# Designing a nanobody against the molybdopterin synthase sulfur carrier subunit

Target, from a Vulcanimicrobiota bacterium: MRRISSDEAHGFPPDVWYMLEPNMKVTVRFFASHREATGCASYGADVPHGACAADVLSQLCETFPRLQPLAHNAAFAINQTQVAPASPLHDGDELAVLPPMAGG

Starting nanobody: QVQLVESGGGLVQAGGSLRLSCAASGFISDDTLTRWYRQAPGKEREWVAAINNRDGSTYYADSVKGRFTISRDNAKNTVYLQMNSLKPEDTAVYYCNVIEFIGGAFAKHYWGQGTQVTVSA

Here is the predicted structure of the unmutated complex.
């Protein structure tokens, strides 16, 4: 599958992502089933300014299709602090994608 | 279907102020992030500011911090962008975006049609 096409951008209109300049680097960490789905514990992602944790995981589902069934109940931490999916990232942040959280 | 309508744009002299509004029609849950983006002619759309509806947290791009303030009217489905000390480089079409979270990375996205802001020297 091609990385990004106008017809294949899932969850987001294609014009949203290609209109945003990617100028942040974040390190994404995977655990448990997410690590199995990606085949890696850590991944360097290039994302636009203003991207939130949910945006980053949605983008990664294009790179790692096996993440897609796991994405809708993922939890997040930024720099080891658990955060909401709406939480924005900054350049050089570490985003952990965590298994589903109880109570939540 | 939810629709977003931006308003409050116009022509203003450098140093002036404008207040943009983003009003939602229809129902959107409280688990949302509202973002403002802008696009100048011949440039890429860039992020400006965001407010998390649930906890009220606000976020700003460095280029506007200290000059712009994002806020939400808790009685309305309306988010405001107060723009002070405007500069000619703030000239752009301003777009409202709302992300409604439904779990993990899954979200519904809503975009407005944009409102023109023009800052004359």
């Amino acid at each position: 599958m091609r990385r990004i096409s106008s017809d294949e951008a899932h969850g987001f209109p294609p014009d949203v992502w290609y209109m945003l300049e990617p100028n942040m680097k974040v390190t994404v960490r995977f655990f448990a089933s997410h690590r199995e789905a990606t085949g890696c514990a850590s991944y360097g992602a290039d994302v636009p300014h203003g991207a939130c944790a949910a945006d980053v995981l949605s983008q990664l589902c294009e790179t790692f299709p096996r993440l897609q069934p796991l994405a809708h109940n993922a939890a997040f931490a930024i720099n080891q602090t658990q955060v909401a999916p709406a939480s924005p990232l900054h350049d050089g942040d570490e985003l952990a994608v965590l298994p589903p959280m109880a109570g939540g | 279907q939810v629709q977003l309508v931006e308003s409050g744009g116009g022509l203003v002299q450098a140093g002036g102020s404008l207040r943009l509004s983003c009003a939602a029609s229809g129902f959107i849950s409280d688990d949302t992030l509202t973002r403002w983006y802008r696009q100048a002619p011949g440039k890429e759309r860039e992020w400006v500011a965001a407010i998390n509806n649930r906890d009220g947290s606000t976020y700003y791009a460095d280029s506007v911090k200290g000059r712009f303030t994002i806020s939400r009217d808790n009685a309305k489905n309306t988010v405001y962008l107060q723009m002070n000390s405007l500069k000619p480089e703030d000239t752009a079409v301003y777009y409202c975006n709302v992300i409604e979270f439904i779990g993990g990375a899954f979200a519904k996205h809503y975009w407005g049609q944009g409102t023109q802001v023009t800052v004359s020297a």

The site on this sulfur carrier subunit combines helical residues (A54, D55, L57, S58, A71), strand residue F76, and loops that include L20, G50, C52, H72 and P85 to P88. Numbering runs sequentially along each chain, not by an antibody scheme. All structures and rankings here come from computation, with no affinity measured.

Each mutant is built on the current lead, the best design so far, and compared with it. Mutations are always in the nanobody.

## The CDR loops and the surface around target D55

What does E to D at position 100, in CDR3, do?

Result: The mutant ranks worse. E100 has no steady target contact, yet shortening it leaves the nanobody's placement uncertain. The contacts do not explain why.

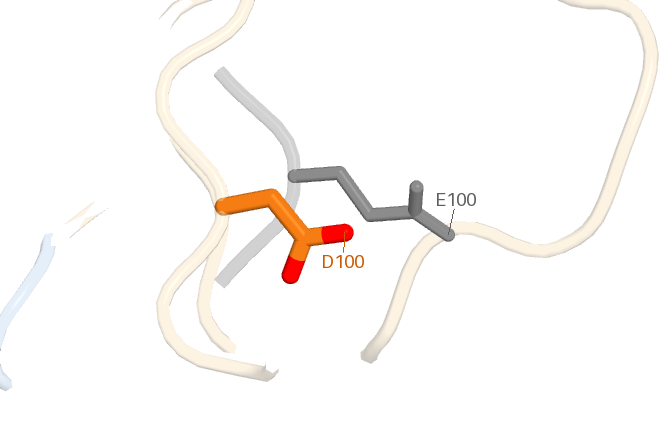
E to D at position 100, with the old side chain gray and the new orange; target residues, blue in close-ups, are too distant to appear. Dashes in these pictures mark polar contacts in a single prediction; the text follows the consensus of the predictions, so the two can differ.

What about R to F at position 35 (CDR1) with F to P at position 101 (CDR3)?

Result: This pair ranks far worse, with no reliable pose. R35 hydrogen-bonds to the target's G50 backbone and forms a salt bridge with its D55, while F101 rests against target C52, A54, P85 and A86. Phenylalanine cannot supply those polar bonds and proline offers less packing surface, so either could be responsible.

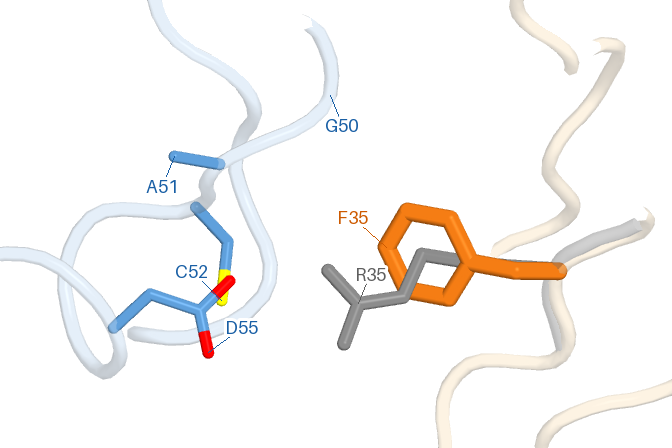
R to F at position 35, overlaid on the lead's pose near target G50 and D55.

How does Y to F at position 59 (CDR2) fare with A to T at position 105 (CDR3)?

Result: It underperforms in silico, and its placement is unclear. Y59 lies against target P88. A105 fits against target A54, L57 and S58 and shares a backbone hydrogen bond with target A71. Branched threonine may crowd that spot, though the lost tyrosine hydroxyl could also matter.

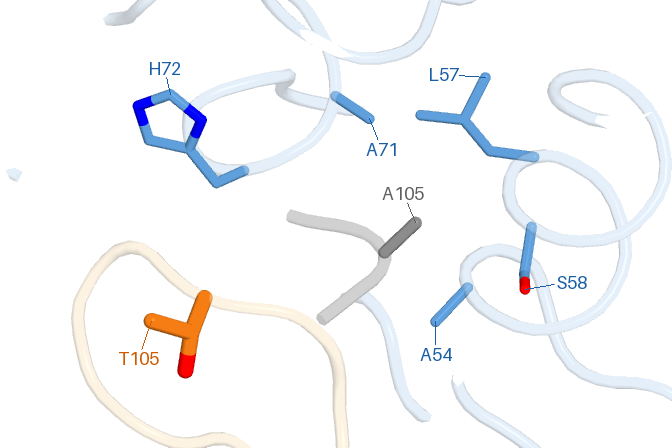
A to T at position 105, overlaid on the lead's pose near target A54, L57 and A71.

What follows from R to N at position 35 with F to Y at position 106 (CDR3)?

Result: The mutant ranks much worse and finds no convincing pose. Short, neutral asparagine cannot reproduce the salt bridge to target D55, and tyrosine adds a hydroxyl to a ring lying against target A71 and H72. Their effects cannot be separated.

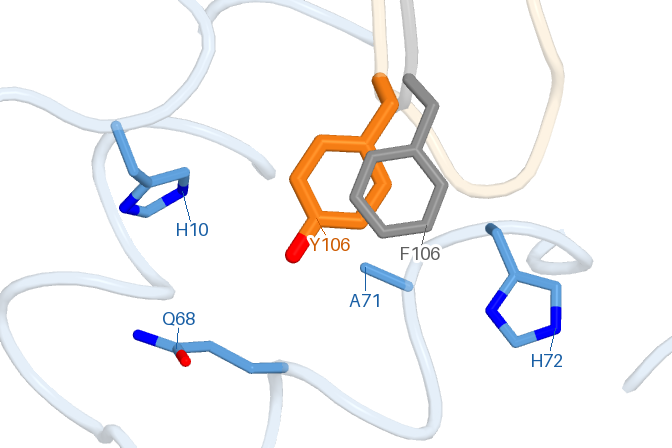
F to Y at position 106, overlaid on the lead's pose near target A71 and H72.

What happens with I to L at position 28 (CDR1) and H to R at position 109 (CDR3)?

Result: The pair ranks better and becomes the current lead. H109 only grazes target D55, whereas the longer, positively charged R109 forms a salt bridge with it in a shifted pose. Position 28 makes no steady contact either way, so the bridge is the likelier explanation, though it is not tested alone.

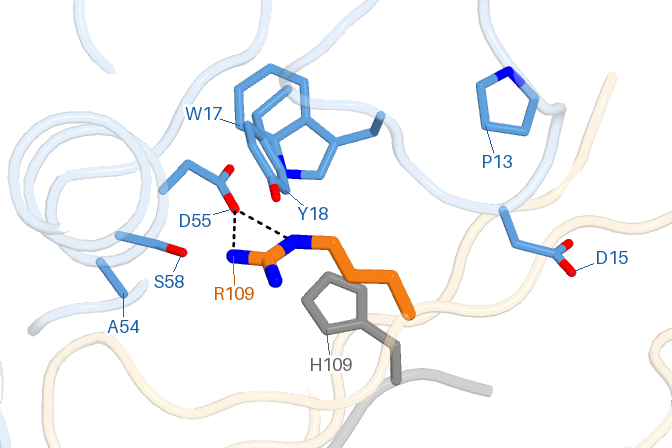
H to R at position 109, near target D15, D55 and S58.

## CDR1 beside target C52, and the CDR3 loop

How does L to P at position 33, in CDR1, fare?

Result: It underperforms heavily in silico, without a dependable pose. In the current lead, L33 covers target C52 and A86. Proline probably loses that packing and may distort the backbone.

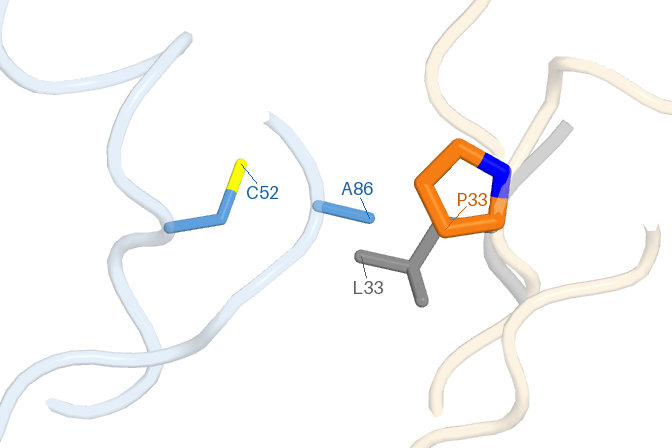
L to P at position 33, overlaid on the lead's pose near target C52 and A86.

And L to E at position 33?

Result: This too ranks far worse, with uncertain placement. Glutamate would bring a charge against the largely nonpolar target C52 and A86, where shedding its water is likely costly.

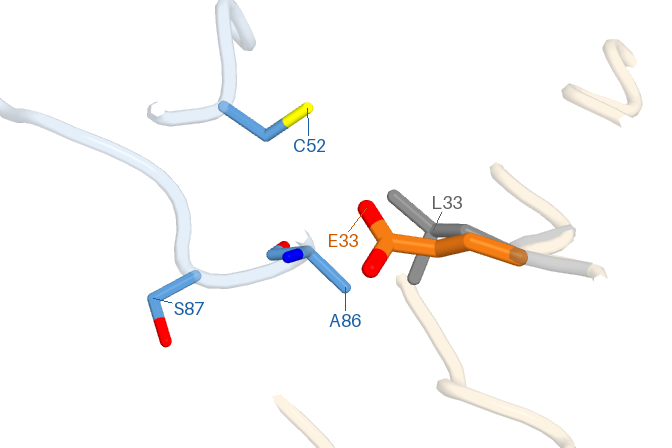
L to E at position 33, overlaid on the lead's pose near target C52, A86 and S87.

What about E to D at position 100 with R to K at position 109?

Result: The mutant ranks far worse and cannot be placed reliably, although both charges are preserved. Lysine lacks arginine's broad hydrogen-bonding group and may pair less well with target D55. However, D100 already underperforms alone in the starting design, so lysine cannot take all the blame.

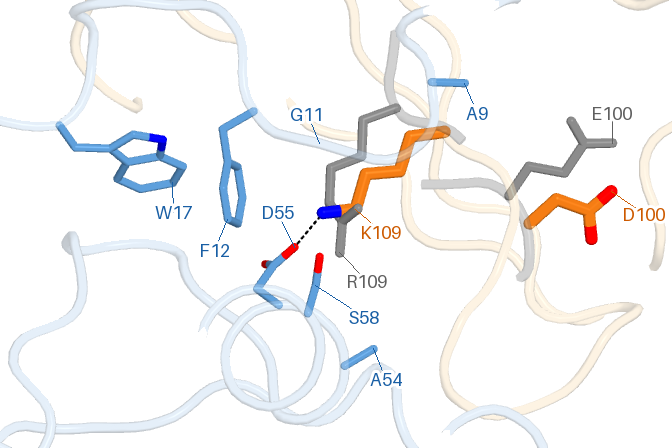
R to K at position 109 and E to D at position 100, with target W17, D55 and S58.

What does A to D at position 105 do?

Result: It ranks much worse, with no trustworthy pose. A105 now only brushes target A54, L57 and A71, but these nonpolar neighbours probably accommodate a larger, charged side chain poorly.

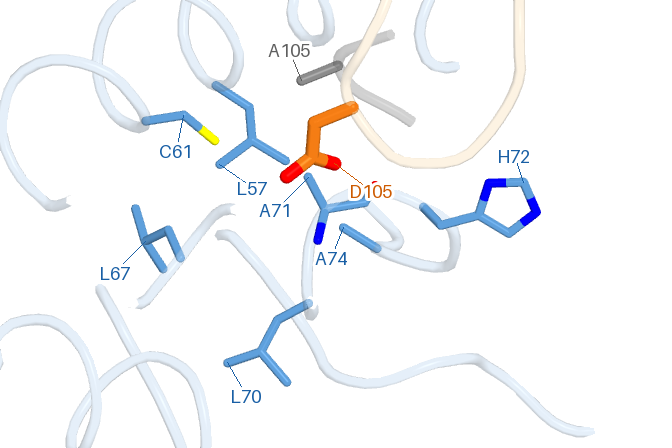
A to D at position 105, overlaid on the lead's pose near target L57 and A71.

How does L to I at position 33 compare?

Result: Isoleucine underperforms by a wide margin in silico, leaving the pose unresolved. It is similarly hydrophobic but branches nearer the backbone, which suggests that leucine's shape matters beside target C52 and A86.

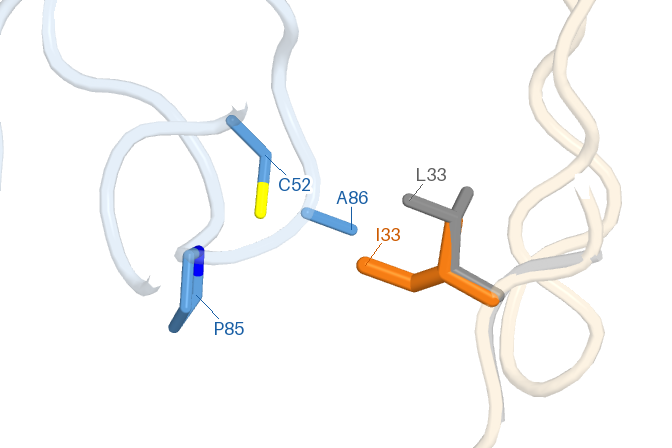
L to I at position 33, overlaid on the lead's pose near target C52, P85 and A86.

## The surface from target C52 to H72

What follows from F to L at position 106?

Result: The mutant outperforms the current lead in silico and replaces it. In the outgoing lead, F106 leans on target Q68. With leucine the pose shifts, L106 meets target H72, and A105 gains packing against target A54. The smaller side chain may let the loop settle more closely.

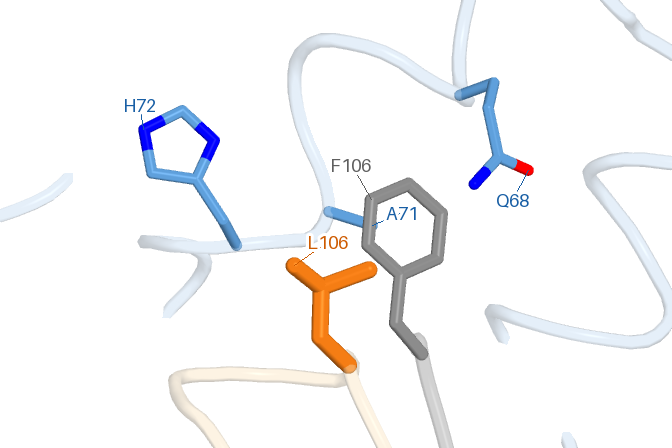
F to L at position 106, near target Q68, A71 and H72.

What happens with R to M at position 35 and I to M at position 99 (CDR3)?

Result: Together they rank far worse, with no clear placement. I99 only skims target C52 and D55, whereas R35 bonds to target G50 and D55. Losing those polar links to uncharged methionine is a plausible cause, but neither mutation is isolated.

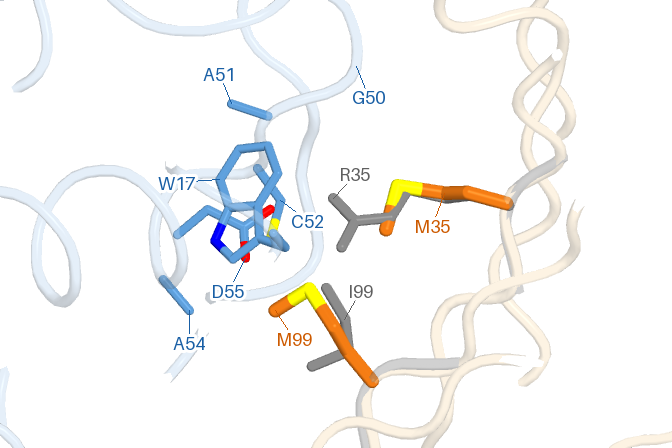
R to M at position 35 and I to M at position 99, overlaid on the lead's pose near target G50, C52 and D55.

What about I to L at position 99 with A to P at position 107 (CDR3)?

Result: This mutant ranks better, and both mutations are kept. Position 99 still only skims target C52 and D55, while P107 packs against target A54 where alanine had no steady contact. Proline may also stiffen the loop, though the credit belongs to the pair.

As the pose shifts, the backbone hydrogen bond with target H72 passes from nanobody G104 to A105. A105 trades target A54 for A74, L106 gains target L57, and F101 loses target C52.

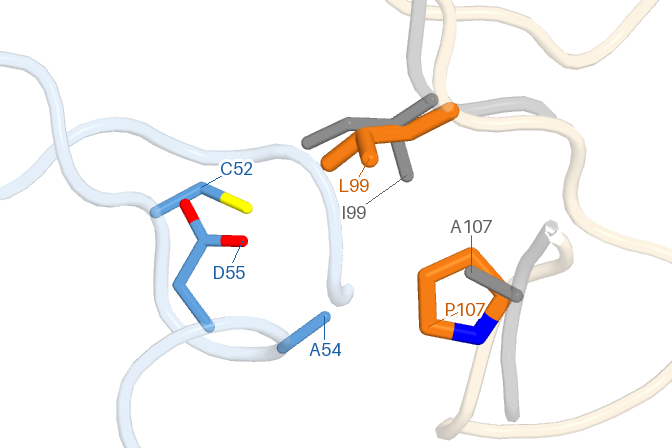
I to L at position 99 and A to P at position 107, near target C52, A54 and D55.

How does K to N at position 108, in CDR3, fare?

Result: It ranks better and becomes the current lead. Neither side chain touches the target steadily, so the contacts leave this gain unexplained.

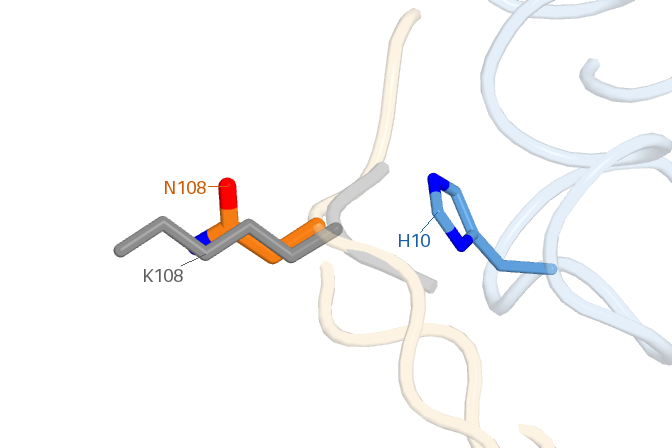
K to N at position 108, near target H10.

## Target F76, D55 and P88

What do A to Q at position 105 and R to W at position 109 do?

Result: They underperform sharply in silico. In the current lead, A105 bonds to the target's H72 backbone and nestles against its A74 and F76; Q105 merely grazes that histidine. R109 forms salt bridges with target D15 and D55 and a hydrogen bond with target S58; W109 offers only packing against target P13 and D55. The pose shifts, separating L106 from target L57 and P107 from target A54. Added bulk and lost charge may both contribute.

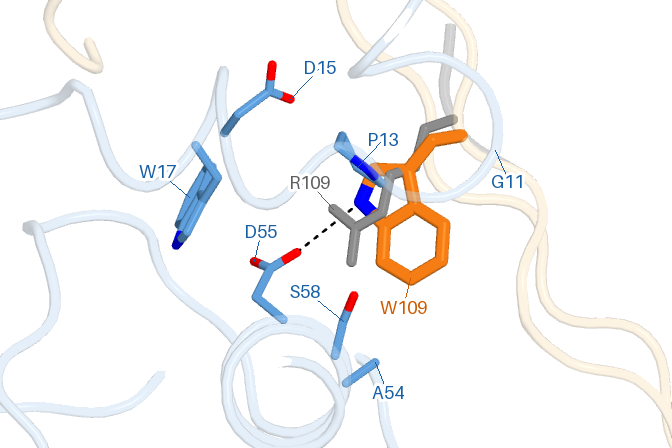
R to W at position 109, near target P13, D15, D55 and S58.

What about R to K at position 35 with A to W at position 105?

Result: The pair ranks far worse and lacks a credible pose. Lysine retains the positive charge that pairs with target D55, whereas tryptophan probably overfills the space beside target A74 and F76. This mutant alone cannot separate the two.

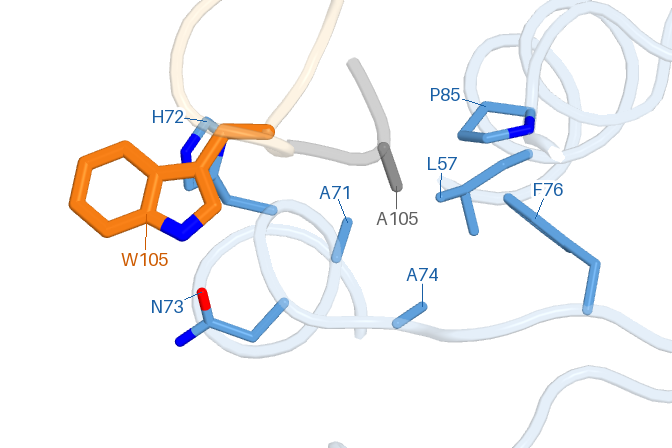
A to W at position 105, overlaid on the lead's pose near target H72, A74 and F76.

And R to K at position 35 with Y to I at position 59?

Result: The mutant ranks about level, so the current lead stays. Despite a shifted pose, K35 keeps the bonds to target G50 and D55, and I59 still rests on target P88. This points to tryptophan as the likelier problem in the previous mutant.

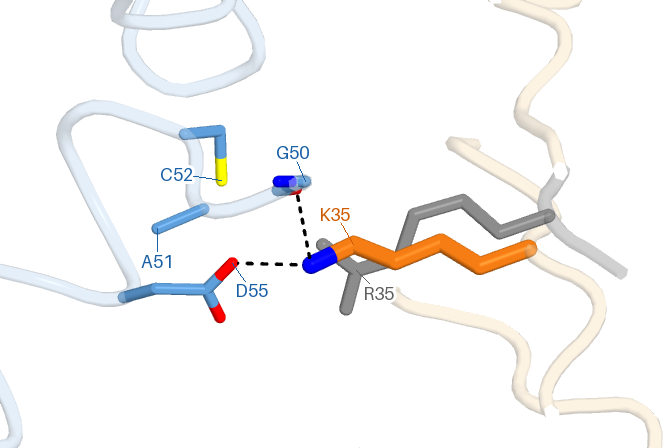
R to K at position 35, near target G50 and D55.

## The whole interface

The best design carries L28, L99, L106, P107, N108 and R109. It ranks far better than the start, and its interface is predicted with confidence.

Final nanobody: QVQLVESGGGLVQAGGSLRLSCAASGFLSDDTLTRWYRQAPGKEREWVAAINNRDGSTYYADSVKGRFTISRDNAKNTVYLQMNSLKPEDTAVYYCNVLEFIGGALPNRYWGQGTQVTVSA

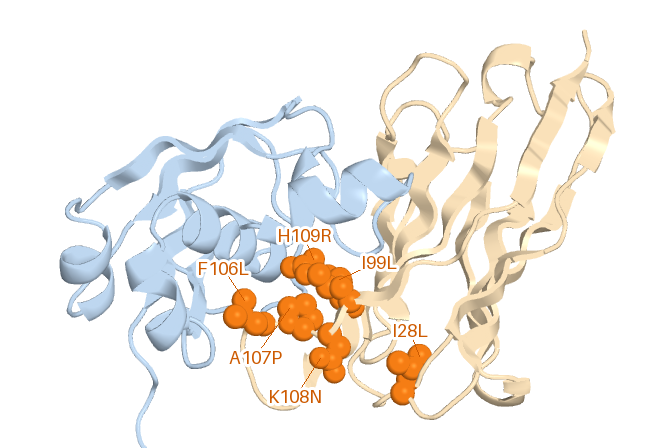
The final complex, with the target pale blue, the nanobody pale orange and the mutated side chains as orange spheres.

The predictions favor positive side chains around target D55. Nanobody position 35 also bonds to the target's G50 backbone and takes arginine, or lysine in at least one pairing. Position 109 suits arginine, which additionally reaches target D15 and S58.

Around these charges, they favor closely fitted nonpolar side chains: L33 on target C52, a small A105 by target A74 and F76, L106 on target L57 and A71, and P107 on target A54. F101 covers target A54, P85 and A86, and position 59 can meet target P88 with tyrosine or isoleucine. Framework Y37 and R45 on target L20, and W47 on target H49 and G50, remain untested.

The predictions argue against replacing L33, even with isoleucine, or shortening E100. They also disfavor charge or bulk at position 105 and neutral residues at position 35, although most of that evidence comes from paired mutations.